User: The target is a bacterial bleomycin resistance protein, and the binder is a 75-residue minibinder.

Target sequence: MAFQPAIPVFRIFDYDQALAFYRDWLGFTVDWEHQYTPDYPRYLQISRGGTLLHLTEHHGDCTPGSKAVIHVDDADALHQEITSIRRHPRMNPSVQTMPWNAKVVEVTDPFGNKIWSHQSVG

Starting binder: GKPFKDMSPDERFLVVFARSAAVQFKYMAKTHPEEVTDDIEESARRFFDKEFLPDFGLTQKEYENIIKEIVRSYQ

Predicted structure:
Amino acid sequence: MAFQPAIPVFRIFDYDQALAFYRDWLGFTVDWEHQYTPDYPRYLQISRGGTLLHLTEHHGDCTPGSKAVIHVDDADALHQEITSIRRHPRMNPSVQTMPWNAKVVEVTDPFGNKIWSHQSVG
Amino acid sequence: GKPFKDMSPDERFLVVFARSAAVQFKYMAKTHPEEVTDDIEESARRFFDKEFLPDFGLTQKEYENIIKEIVRSYQ
């Protein structure tokens, strides 16, 4: 029996800034969220294609400043999407060519979490 | 200063980023106390420059305000 894909958990400190980054810029969908009361910390699942992430406001769920590697089919297309079609007011990421025949687009969210969008090219 | 709700999206981004850096400095200080000296400001600058410096530009004023927030939050 094989494991199913892991779901990385990222610590966030502001719900609206998380949605602006992940939903409005990177094109994730919010699948669900849990919050006991309006002032209680939130826990969310977001997704894009086959990739799931969890975002947590709960202290202790995970260490702040984590990194996830997410495979993409076309790093250049993603780069065009997030720098030309949908622009971030501060971010201008580049496509990095790696010595292991990969292209990477790195972004850092407002909480210090990093996403490597990684395409193997040969 | 200005209430968070009245800030522009860019101003809010920087406030949240500074707050996140401050949280991570506290975590580093707890797990690696040898990296924090009596000169808290110098320690905060070294931490930020090595471990947290973003891929986007900061003006000198924005950088200094982040350092001030890290130091303020730590004390």

Where does the binder sit?

Reply: Its first helix lies against target F13, D14, Q17, T63, P64, P110 and F111, while several parts of the binder converge on the target loop carrying R90 and M91. All structures and outcomes here are computed predictions of the interface, not measurements.

User: Binder D10, in the first helix, forms a salt bridge with target R90. Following D10R, how does binding compare with the start, our incumbent?

Reply: It is predicted to be worse. No reliable pose emerges, plausibly because an attraction to R90 becomes a repulsion between positive charges.

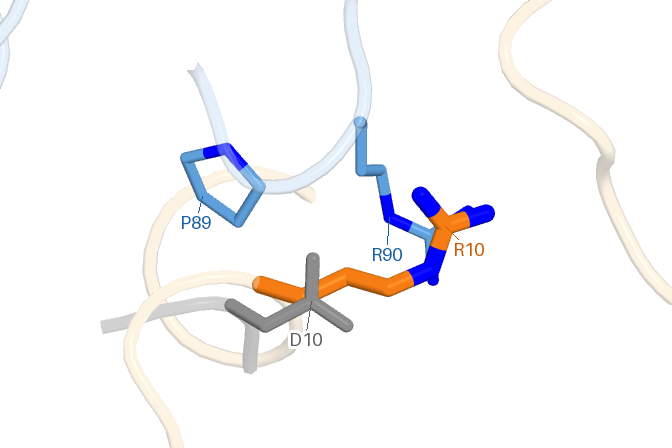
D10R laid onto the earlier design's pose, with the old side chain gray, the new one orange, and target P89 and R90 blue. In every panel, a dashed line is a polar contact in that particular model; a bond that most other predictions lack is treated as absent in the text.

User: Is D10Q, with a neutral amide at that salt bridge, a stronger binder than the incumbent?

Reply: No, it is predicted to be weaker, and its placement is uncertain. Both replacements remove the negative charge, which suggests that the charge itself matters.

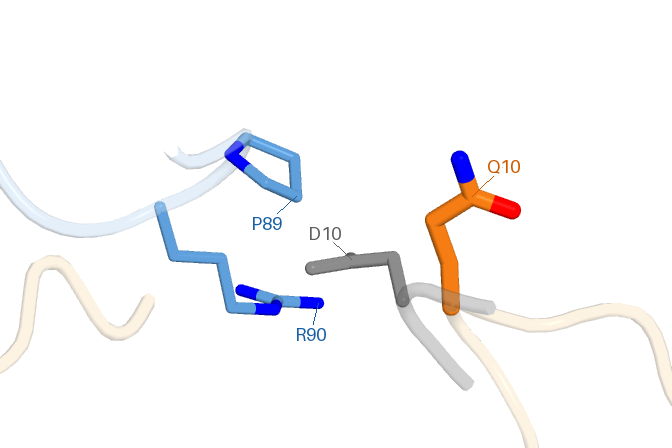
D10Q beside target P89 and R90.

User: Binder V23, in the first helix, rests against target F13. Does V23L bind more tightly?

Reply: No, just as tightly in the predictions. Leucine meets the same ring, and its extra carbon apparently adds little.

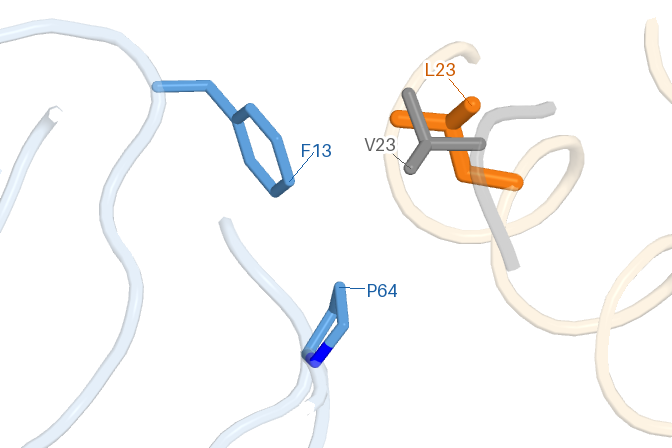
V23L with target F13 and P64.

User: Binder L14, in the same helix, lies against target R90. True or false: L14F binds less tightly than the incumbent.

Reply: True, it is expected to bind less tightly. The mutant has no dependable pose; a rigid ring may fit poorly beside R90.

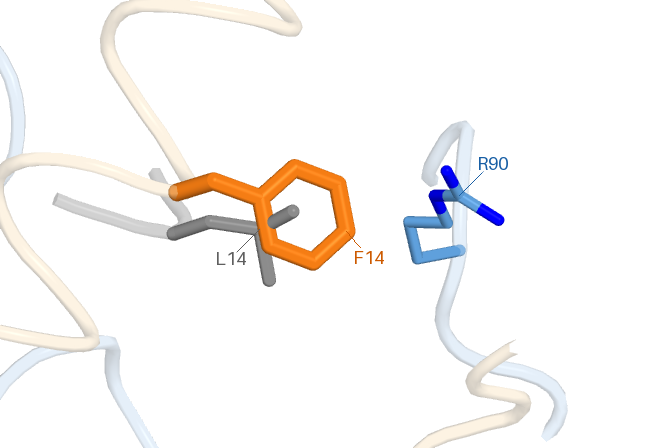
L14F next to target R90.

User: Binder D55, in the second helix, grazes target E106. Would ordering D55E give me a better binder?

Reply: No, an equivalent one, as modelled. Glutamate hydrogen-bonds to target T108, including its backbone, but sits near the negative E106, which may offset the gain.

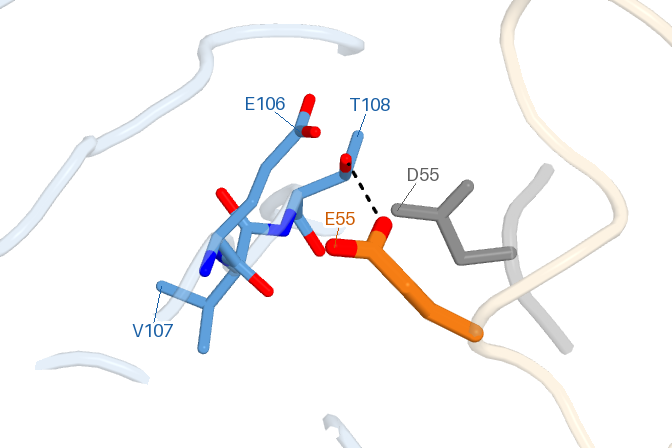
D55E with target E106, V107 and T108.

User: Binder Y27, in the first helix, leans on target T63. Does Y27F improve complementarity?

Reply: No, predicted binding is unchanged. The ring still meets T63, so the hydroxyl seems dispensable.

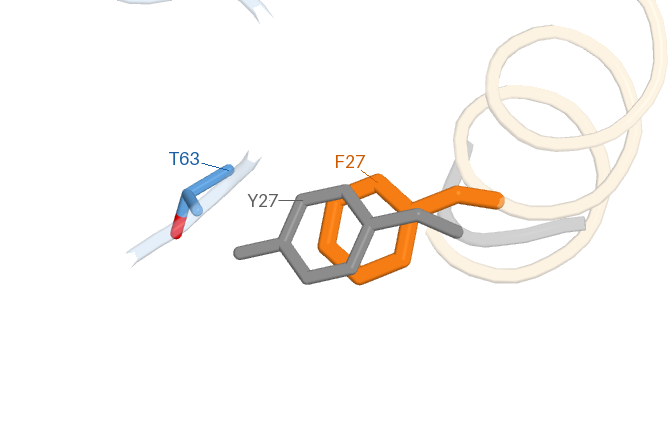
Y27F beside target T63.

User: Binder S20, in the first helix, touches target F13 and F111 and hydrogen-bonds to the backbone of target P110. How does S20I compare with the incumbent?

Reply: Its computed binding is worse, with no trustworthy pose. Isoleucine lacks the hydroxyl, and its branched bulk probably crowds this close approach.

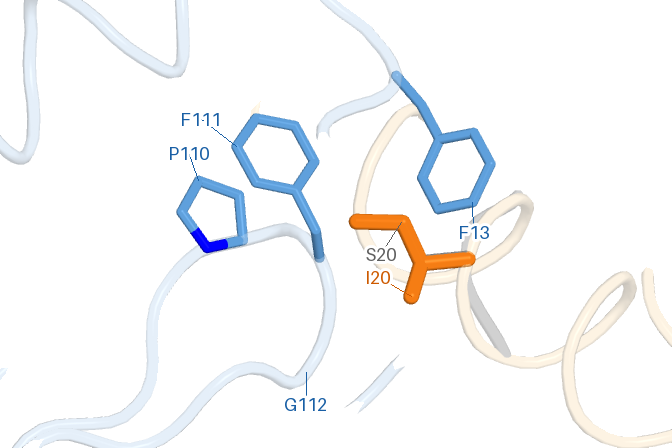
S20I laid onto the earlier design's pose, with target F13, P110, F111 and G112.

User: Binder F56, in the loop after the second helix, presses against target R90 and M91. Is F56D a stronger binder?

Reply: No, it is predicted to be equivalent. Aspartate only brushes target R90, M91 and N92, and binder F13 leaves target H88. A new hydrogen bond from the backbone of binder E51 to target K114 may compensate.

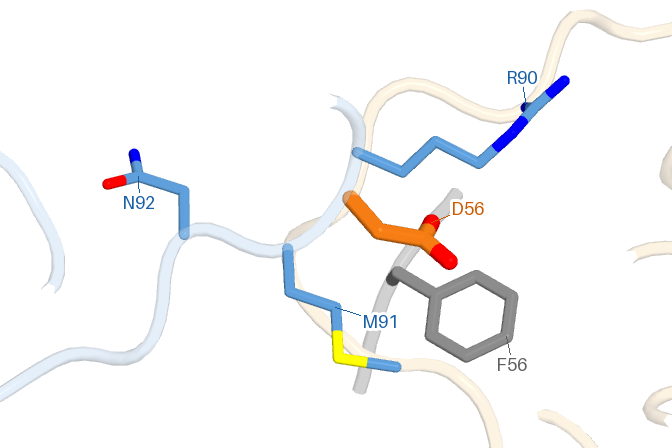
F56D with target R90, M91 and N92.

User: Binder F4, in the opening loop, contacts target D14. Does F4A bind more tightly?

Reply: No, just as tightly, as modelled. Alanine makes no lasting target contact, while binder Y27 picks up target P64. The F4 ring seems to contribute little.

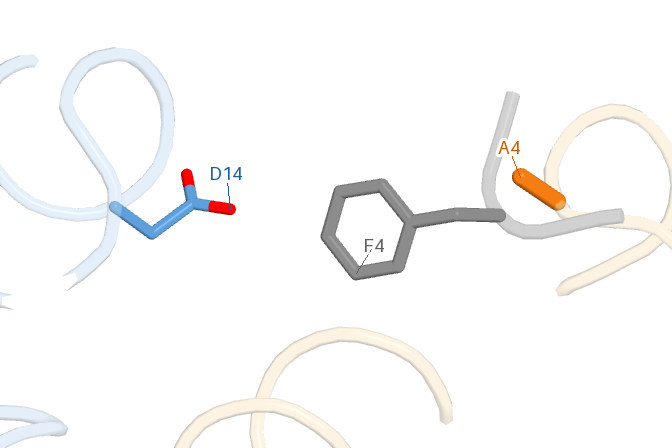
F4A near target D14.

User: Back to binder D55 and its faint contact with target E106. True or false: D55N binds less tightly.

Reply: False; predicted binding is roughly equal, so the start remains the incumbent. Asparagine hydrogen-bonds to target E106 and T108 and rests against T108, perhaps merely replacing bonds to water.

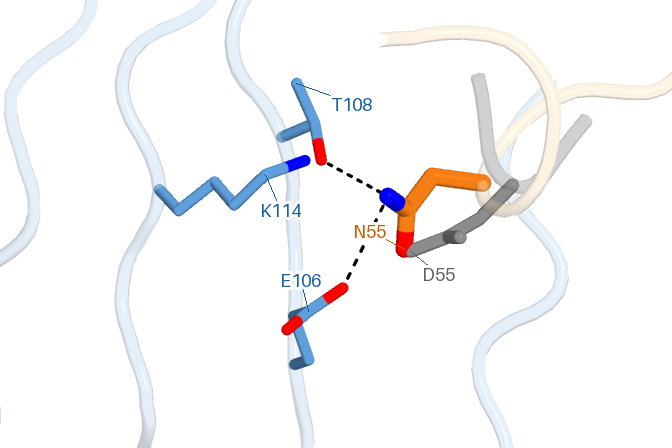
D55N with target E106, T108 and K114.

User: Binder Q24, in the first helix, touches target P64 and hydrogen-bonds to the backbone of target F111. Would ordering Q24N give me a better binder?

Reply: Yes, a far better one by prediction, and it becomes the incumbent. Asparagine keeps those contacts, and binder Y27 now reaches P64. The shorter amide may seat the helix more snugly, but the contacts alone don't explain the gain: F4A adds the same Y27 contact without benefit.

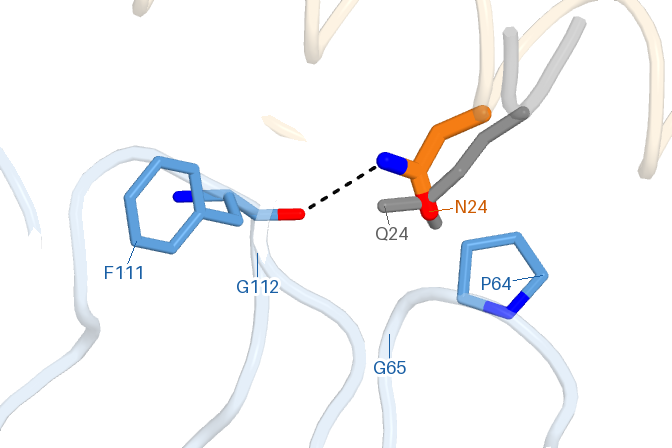
Q24N with target P64, G65, F111 and G112.

User: Binder E62, in the third helix, forms a salt bridge with target R90. Does adding E62Q to the Q24N incumbent improve complementarity?

Reply: No, predicted binding worsens. Glutamine only skims R90, and binder F13 loses target H88. Binder F56 shifts its packing from R90 to target T108, while the backbones of binder E51 and F56 gain hydrogen bonds to target K114 and R90, respectively. These apparently cannot replace the salt bridge.

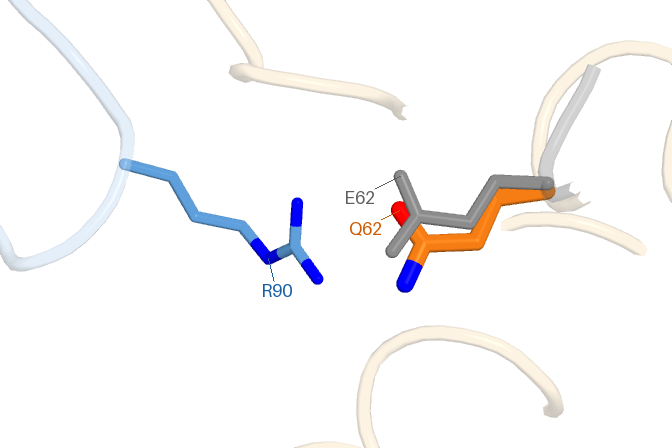
E62Q beside target R90.

User: Binder V23 still rests on target F13. Does V23W bind more tightly than the incumbent?

Reply: No, less tightly in the predictions. Tryptophan keeps that contact and also reaches target H59 and P64. Since leucine is tolerated, the larger ring may exceed the available room, though the contacts don't establish this.

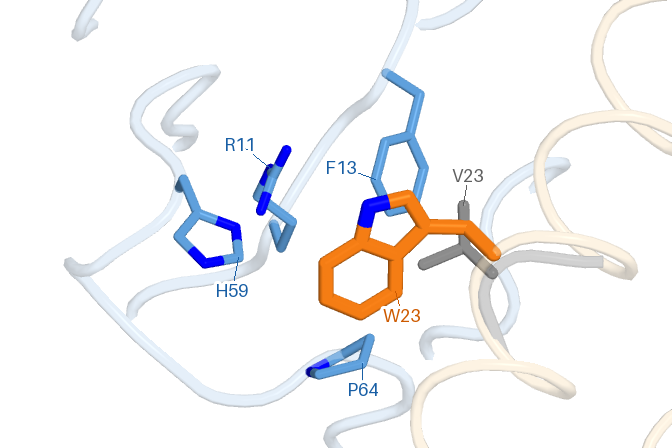
V23W with target R11, F13, H59 and P64.

User: Binder G57, in the loop before the third helix, hydrogen-bonds through its backbone to target R90. Following G57N, how does binding compare?

Reply: It is predicted to be far better, so the incumbent now carries Q24N and G57N. Asparagine keeps that bond, lies against R90, pairs with it backbone to backbone, and hydrogen-bonds to the backbones of target P89 and M91. The binder's backbone also gains bonds from E51 to target K114, and from P54 and D55 to target N92. This network probably outweighs the loss of binder S20's bond to target P110 and of binder F56's packing against R90.

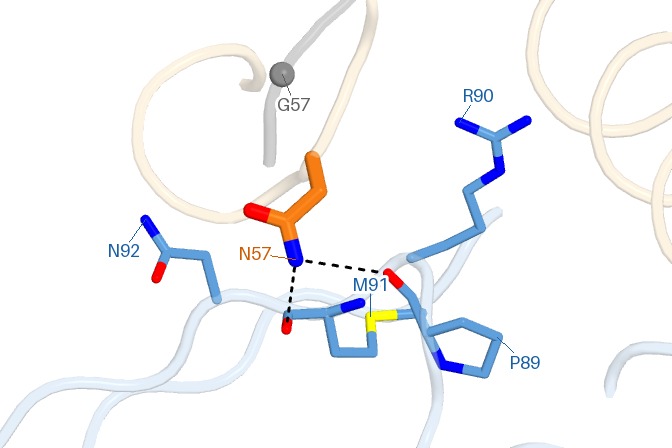
G57N with target P89, R90, M91 and N92.

User: Besides that backbone bond, binder D55 now touches target E106 and T108, hydrogen-bonds to T108 and forms a salt bridge with target K114. Is D55A a stronger binder?

Reply: No, it is computed to be equivalent and is not kept. Alanine retains only the backbone bond to target N92, while binder F56 gains contact with target D109. Relief from repulsion by E106 may balance the lost attractions.

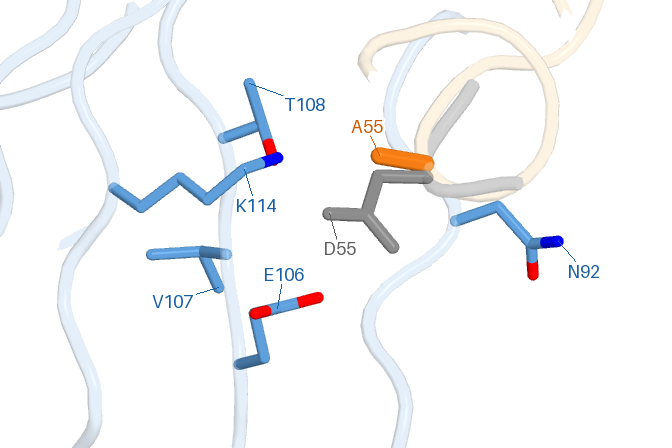
D55A with target N92, E106, T108 and K114.

User: Binder S20 now touches target F13 and F111 without its hydrogen bond. True or false: S20I binds less tightly than this incumbent.

Reply: True, far less tightly by prediction, and no convincing pose emerges. With that bond already absent, crowding is the likelier explanation.

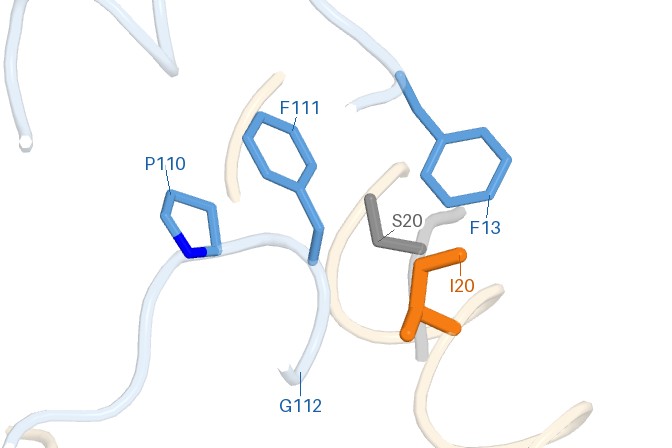
S20I with target F13, P110, F111 and G112.

User: The binder's own F13, in the first helix, nestles among target Q17, R90, M91 and P110. Would ordering F13D give me a better binder?

Reply: No, a far worse one is predicted. Aspartate keeps only Q17. Binder P54 loses its bond to target N92, and binder D55 its salt bridge to target K114. New contacts elsewhere, such as binder V23 against target P64, apparently cannot make up for swapping a well-packed ring for a small charged group.

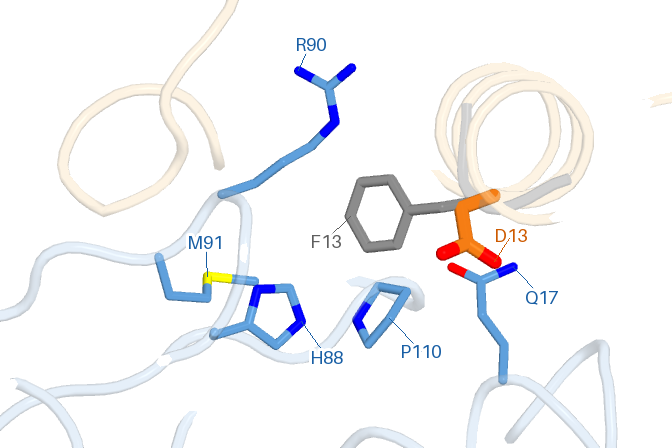
Binder F13D with target Q17, H88, R90, M91 and P110.

User: Which design ranks best overall?

Reply: The mutant carrying Q24N and G57N, which has a confidently modelled interface and is predicted to bind far better than the start.

Final binder: GKPFKDMSPDERFLVVFARSAAVNFKYMAKTHPEEVTDDIEESARRFFDKEFLPDFNLTQKEYENIIKEIVRSYQ

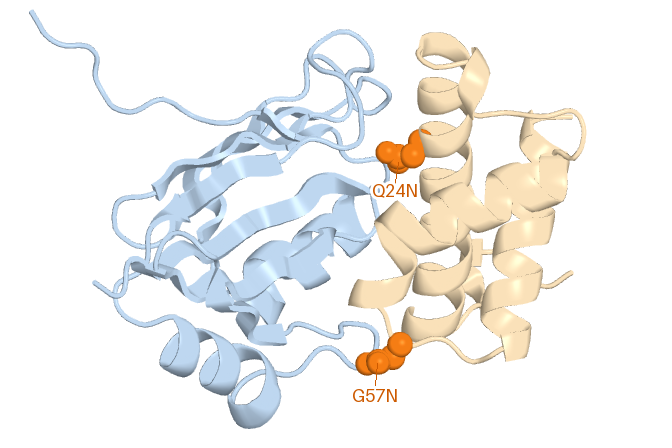
The final complex, with the target pale blue, the binder pale orange, and the Q24N and G57N side chains as orange spheres.

User: What does this target want from a binder?

Reply: The predictions favor asparagine at binder positions 24 and 57, where short amides hydrogen-bond to the target's backbone at F111 and around R90. They also favor surrounding target R90 with negative charge from binder D10 and E62 and nonpolar packing from binder F13 and L14. Binder position 20 appears to need a small side chain, and 23 a medium aliphatic one. Binder positions 4, 27, 55 and 56 tolerate the replacements tried.

On the binder, the predictions argue against removing the charge at 10 or 62, trading the ring at 13 for an acid, and introducing bulk such as phenylalanine at 14, isoleucine at 20 or tryptophan at 23.